The target is a PAS domain S-box protein from Mycobacteriales, possibly just one domain of it.

Target sequence: MSLSTSDQLLPDFRRLFNSAPARYIVVDRQWRIVAVTDSAIAGTGLKREDILGKVVTDVFRDNPDDPTANGSQVLRDALERVVNERAGHTLPVQRYDIEINGVFEERYWQPLNEPVFDDSGAVEFIIHGVEDVTASMKSGTVRG

Starting minibinder: PVPSYLAAMFVLGRLLERAKDPEMRREIERMMRIVHALRGNPEKFTDRFFRFQKRIRKRIAEQ

Predicted starting complex, target first:
């Protein structure tokens, strides 16, 4: 017996989006967080309700113990690029340490940013997607 | 511009949260099914999606 996909597919969209396995952070034109997937904040200690409405670079601040940390500026530049070009981009692997329980942990991310257009074709939101590639970066060294 | 599947579904989901009229909600859900069925070929839903979005945003503003 086959079930129609249309009959199965449209529960509460918010819950479906939030539970997606991919790490997405959606921001508006002022870089405020309007949506996140559970995966994007898993293991961080952050709660969705505490970060919605906040500027993404304030939530994920540069590691203050690393004077070379520039992830927040690279992110801001990438978001401006999406707006200016009206196009998505995959970006080079970026070191961007994350704070877990008060301690910044070394992390490497493969970002993909995509525009979300309003009905006039203007960029209304940006989907900031990231893949955690920290294990791959370290595993490549171990395996040779 | 050609919206990705994810971007299109995000827009439709937000419209669904704002739509109060049951008929309008069913229309949005139908559009979500169309976008999902065409997820491998976004070019095939792009024009329909933008026209739909314009119509629904107007109806939401009037509710």
């Amino acid at each position: 017996m086959s079930l129609s996909t249309s009959d199965q597919l449209l529960p509460d969209f918010r819950r479906l989006f939030n539970s997606a396995p991919a790490r997405y952070i959606v921001v508006d034109r002022q870089w405020r967080i309007v949506a996140v997937t559970d995966s994007a904040i898993a293991g961080t200690g952050l709660k969705r309700e505490d970060i919605l409405g906040k500027v993404v670079t304030d939530v994920f601040r540069d590691n203050p113990d690393d004077p070379t940390a520039n992830g927040s500026q690279v992110l801001r530049d990438a978001l401006e690029r999406v707006v200016n070009e009206r196009a998505g981009h995959t970006l080079p692997v970026q070191r961007y340490d994350i704070e877990i329980n008060g301690v910044f942990e070394e992390r490497y991310w493969q970002p993909l940013n995509e525009p979300v257009f309003d009905d006039s074709g203007a960029v209304e939101f940006i989907i900031h997607g990231v893949e955690d590639v920290t294990a791959s970066m370290k595993s490549g060294t171990v395996r040779g | 511009p050609v919206p990705s599947y994810l971007a299109a579904m995000f827009v439709l989901g937000r419209l669904l949260e704002r739509a109060k009229d049951p008929e309008m909600r069913r229309e949005i859900e139908r559009m979500m099914r169309i976008v999902h069925a065409l997820r491998g070929n976004p070019e095939k839903f792009t024009d329909r999606f933008f026209r739909f979005q314009k119509r629904i945003r107007k109806r939401i503003a009037e509710q």

All structures and binding effects here were predicted from computer-generated models, and none was measured.

The first variant, P1W, showed greatly reduced predicted binding. P1, in the loop at the start of the binder, had rested against the target's F117. With tryptophan there, the binder could not be placed reliably. Tryptophan can stack with phenylalanine, but this spot may have suited proline's compact, rigid ring better.

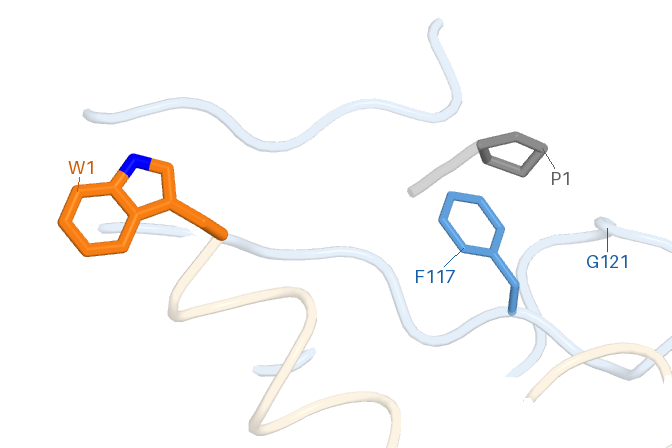
P1W laid onto the earlier pose near target F117 and G121, with the old side chain gray, the new one orange and target residues blue. The close-ups each come from a single predicted structure, whose polar contacts are dashed; the discussion ignores those that don't recur across predictions.

The computed verdict on Q53Y was much weaker binding. Q53, in the binder's third helix, had lain against the target's D118 and D119 and hydrogen-bonded to the D119 backbone. The variant had no dependable pose. A slender, flexible amide can reach into a polar loop in a way that a stiff aromatic ring probably could not copy.

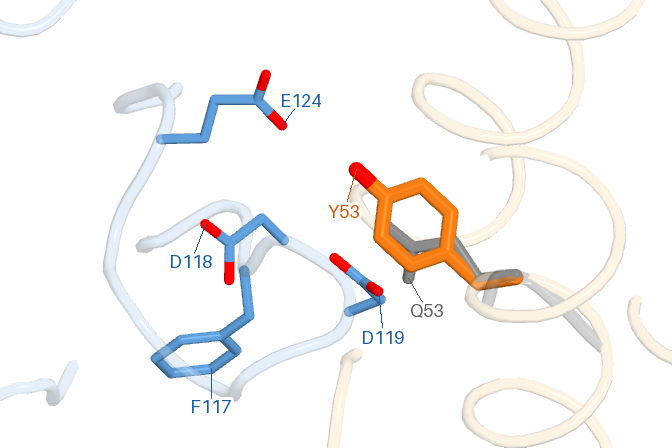
Q53Y laid onto the earlier pose near target F117, D118, D119 and E124.

In silico, P1S with K54E lowered affinity sharply. Serine removed the ring that had touched target F117, while glutamate replaced a third-helix lysine beside target D119, reversing the charge next to an acid. Either could have unsettled the complex, whose arrangement became uncertain.

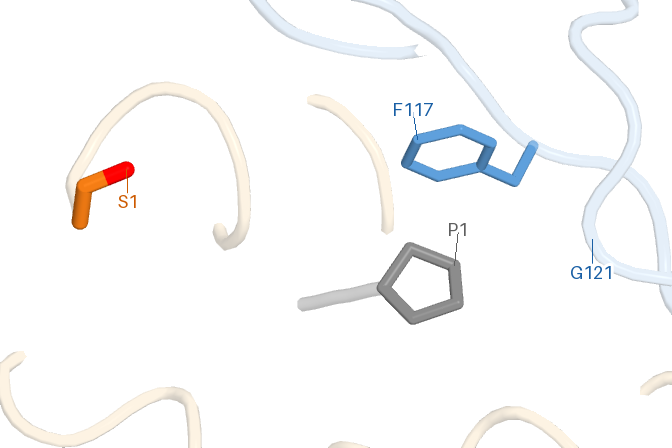
P1S laid onto the earlier pose near target F117 and G121.

The A7Q and M9I variant showed reduced binding in the model. Both positions lie in the binder's first helix. A7 had sat against target V116, whereas glutamine reached I127 and hydrogen-bonded to the P115 backbone. M9 had only grazed target F13, whereas isoleucine met F13, L16 and F17. But the binder moved, and its P1, S4 and L6 lost their contacts with target F117, E114 and I127, respectively. The new contacts apparently did not make up for the old ones.

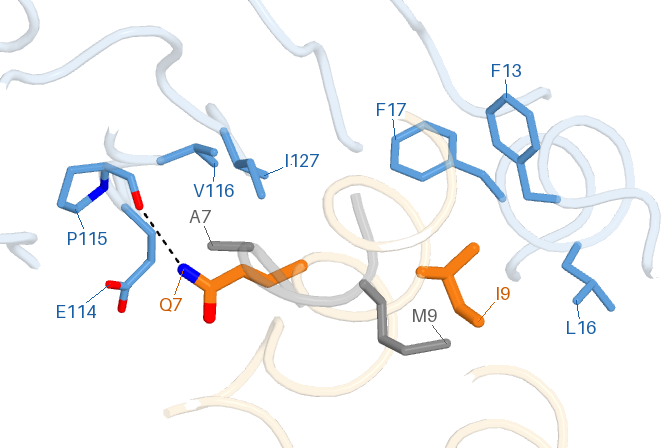
A7Q and M9I among target F13, L16, F17, E114, P115, V116 and I127.

For L6K with F50Y, the predicted verdict was essentially unchanged binding. In the first helix, lysine kept leucine's contacts with target Y24 and I127, presumably through its hydrocarbon stem, and added a salt bridge to E114. In the third helix, tyrosine kept phenylalanine's contact with target F117 but lost D119. Gain and loss may have canceled, and the starting sequence remained the best design so far.

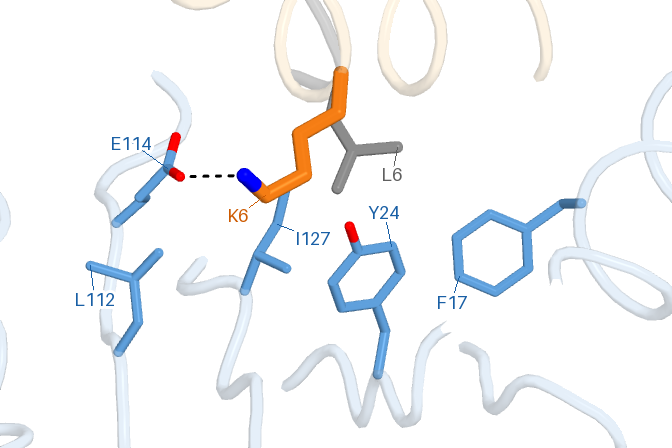
L6K beside target F17, Y24, L112, E114 and I127.

In silico, G13A with R14E cut affinity severely. In the first helix, the binder's G13 had just brushed target F13, and its R14 had leaned on target F125. No reliable pose emerged for the variant. The added methyl may have crowded the target, or glutamate may have covered the aromatic ring less well than arginine, but the pair could not separate these explanations.

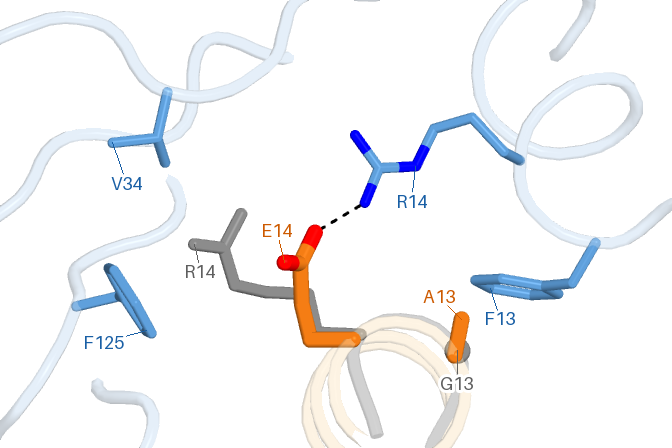
G13A and R14E near the target's F13, R14, V34 and F125.

The M9L variant showed weaker predicted binding. Where methionine had skimmed target F13, leucine engaged L16 and F17. The binder shifted again, separating its P1 from target F117, L6 from I127 and A7 from V116. Both branched replacements at position 9 had now come with a displaced binder, suggesting that flexible methionine fitted the original pose more easily.

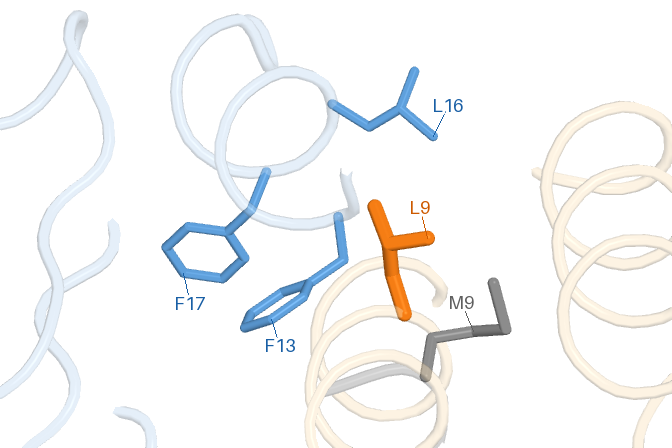
M9L beside target F13, L16 and F17.

The modelled verdict on S4G with Q53L was a large drop in binding. Glycine removed the hydroxyl with which S4, in the binder's opening loop, had bonded to target E114. Leucine removed the amide at position 53, facing the target's D119 backbone. With neither side chain able to form a hydrogen bond, the binder found no convincing placement, though each mutation's share was unclear.

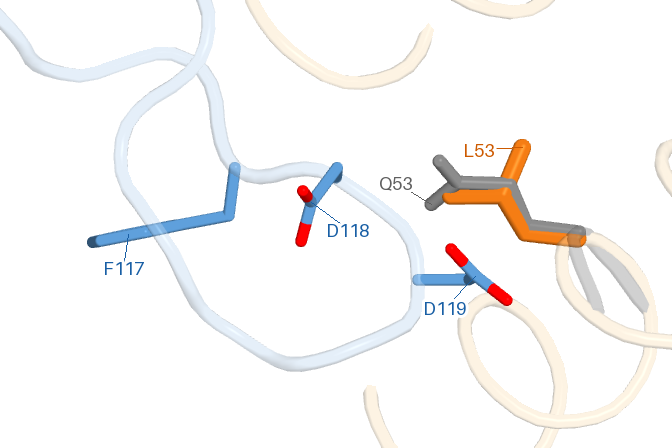
Q53L laid onto the earlier pose near target F117, D118 and D119.

In silico, A7S raised affinity for the target. Serine lay against target V116 just as alanine had, so the contacts did not explain the gain. It may have helped that serine added a little polarity with hardly any bulk. This became the best design so far, and the following variants were built on it.

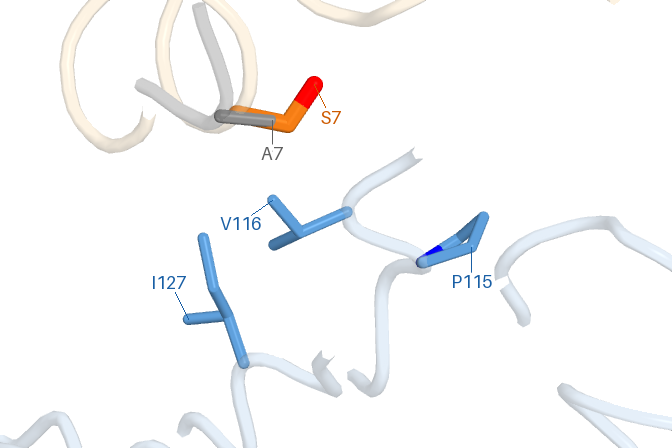
A7S beside target P115, V116 and I127.

The F10I variant showed a steep fall in predicted binding. F10, in the first helix, had occupied a hydrophobic patch formed by target F17, V26, A35, V116 and F125. With isoleucine, the pose became uncertain. Isoleucine is also hydrophobic, but it is shorter and lacks a flat ring, so it probably could not span this patch.

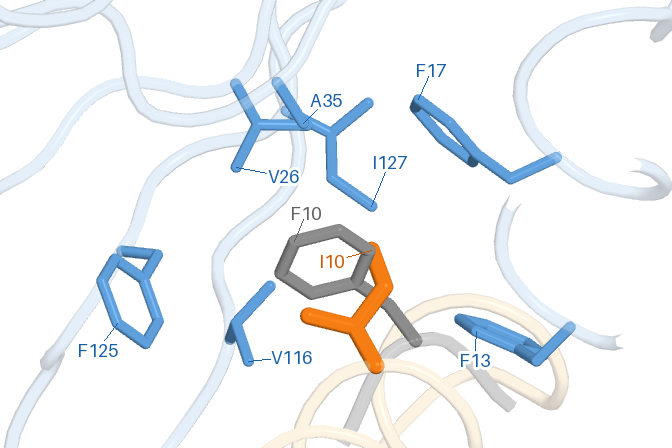
F10I among target F13, F17, V26, A35, V116, F125 and I127.

The computed verdict on S7I was far weaker binding. Serine had nestled against target V116, but isoleucine only skimmed E114, V116 and I127. The binder shifted, bringing its V2 onto target Y24, E114 and I127 while P1, S4 and L6 lost their contacts with F117, E114 and I127. A branched side chain seemed too bulky for the space between helix and strand.

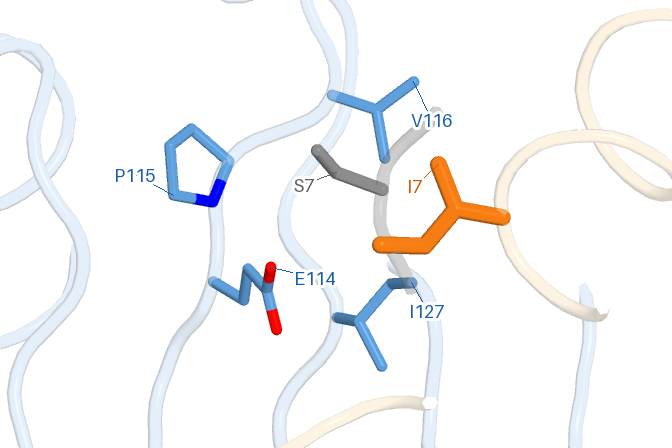
S7I beside target E114, P115, V116 and I127.

In silico, S7H with K54V greatly lowered affinity. Histidine left target V116 for I127 and a hydrogen bond with E114, while valine lost lysine's contact with D119. The binder moved, and its S4 bonded to target Y24 instead of E114. The shift echoed those seen with glutamine and isoleucine at position 7, although K54V may also have contributed to the loss.

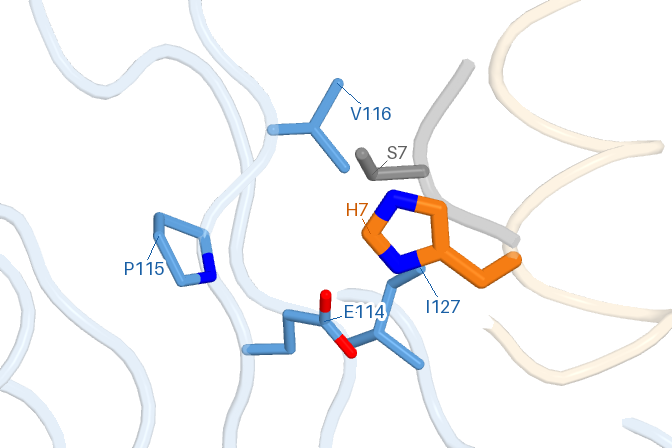
S7H beside target E114, P115, V116 and I127.

The S4R variant showed much poorer binding in the model. Serine's hydrogen bond to target E114 gave way to a complex with no well-defined pose. Arginine could in principle pair with that glutamate, but it was probably too long for a gap that serine already bridged.

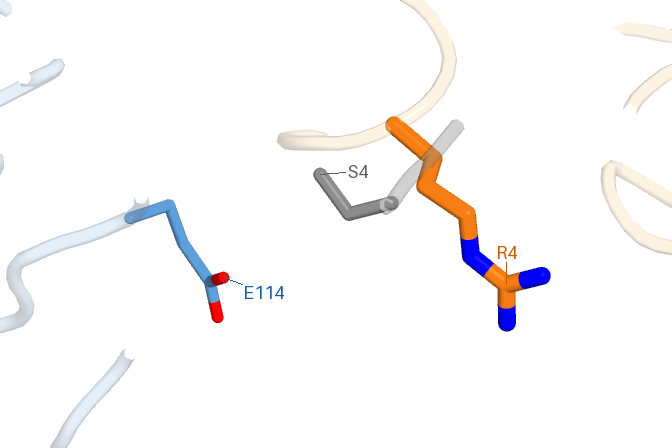
S4R beside target E114.

For S7P, the predicted verdict was strongly reduced binding. Proline touched target E114 and I127 in place of V116. Like the other replacements larger than serine, it failed to keep a firm contact with that valine. Proline also lacks a backbone NH and may have distorted the first helix.

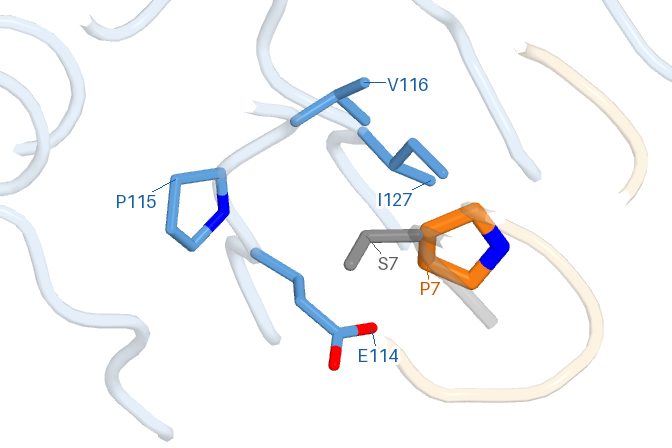
S7P beside target E114, P115, V116 and I127.

In silico, F10I with Q53Y reduced affinity heavily. The pair removed both the binder's ring in the hydrophobic patch and its amide at the target's D119 loop, and the binder could not be positioned reliably. Each mutation had already been damaging alone, and combining them rescued neither.

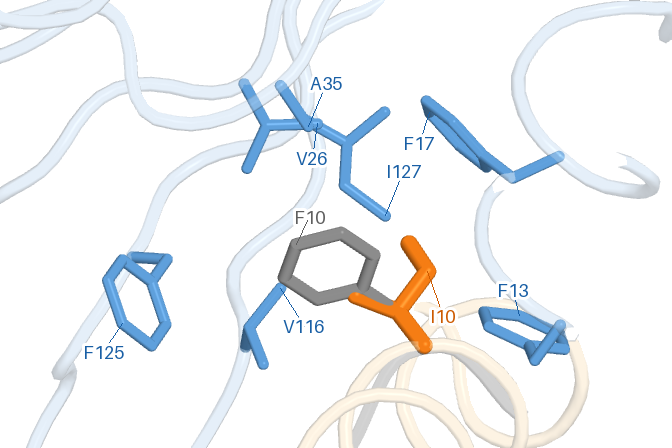
F10I laid onto the earlier pose among target F13, F17, V26, A35, V116, F125 and I127.

The F10W and V11Y variant showed improved predicted binding. Tryptophan kept all of phenylalanine's contacts and also reached target F13 and V34. Next along the helix, valine had only grazed target V116 and F117, whereas tyrosine lay against V116 and F125 and hydrogen-bonded to E124. Elsewhere, the binder's M9 settled against target F13, Q53 gained a hydrogen bond to the F117 backbone, and R57 formed a salt bridge with D119. The binder's R14 also no longer sat close to the target's like-charged R14. The larger rings plausibly covered the hydrophobic surface better, but neither was tested alone, so the credit belonged to the pair, and both were kept.

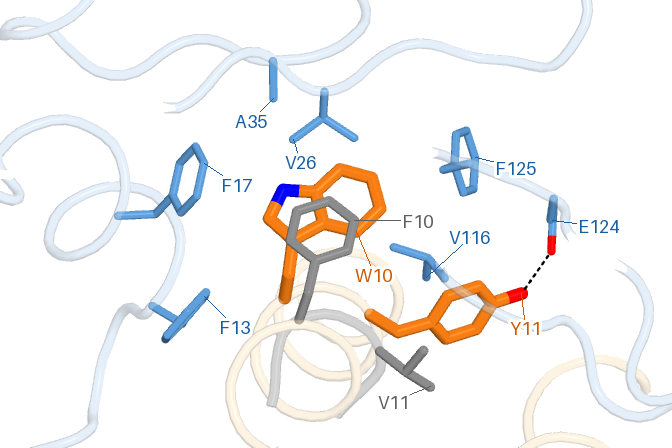
F10W and V11Y among target F13, F17, V26, A35, V116, E124 and F125.

That variant was the best design overall, carrying A7S, F10W and V11Y, and was predicted to bind better than the start through a confidently modelled interface.

Final sequence: PVPSYLSAMWYLGRLLERAKDPEMRREIERMMRIVHALRGNPEKFTDRFFRFQKRIRKRIAEQ

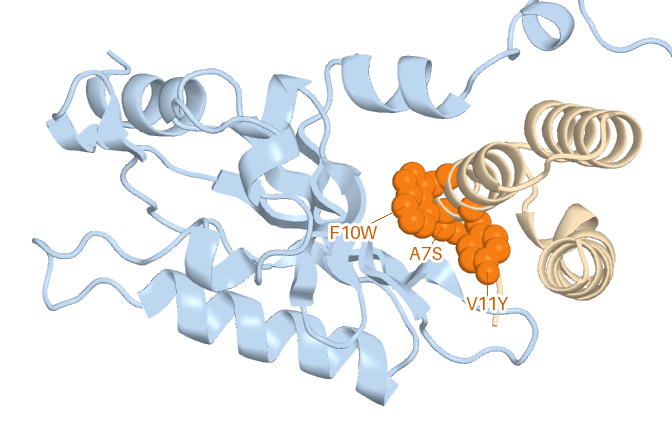
The final complex, with the target pale blue, the binder pale orange and the side chains that differ from the start shown as orange spheres.

The predictions favor a binder whose first helix puts a large aromatic at position 10 into the patch around target F17, V26, A35, V116 and F125, best of all tryptophan paired with a tyrosine at 11 that reaches target E124. Position 7 should stay small against target V116, with serine preferred. At the binder's start, the models favor proline at 1 against target F117, serine at 4 bonding to E114, and a side chain at 6 with enough hydrocarbon to cover Y24 and I127. In the third helix, they favor glutamine at 53 for the backbone of the target's D119 loop. The best design also kept an aromatic at 50 against target F117 and positive K54 and R57 by the target's acids, though none of these was changed alone.

The changes to avoid, by these predictions, are bulk at binder positions 1, 4 and 53, anything larger than serine at 7, branched side chains at 9 and loss of the ring at 10. New contacts were favored when they added to the existing pose, while every variant noted to shift the binder fared worse.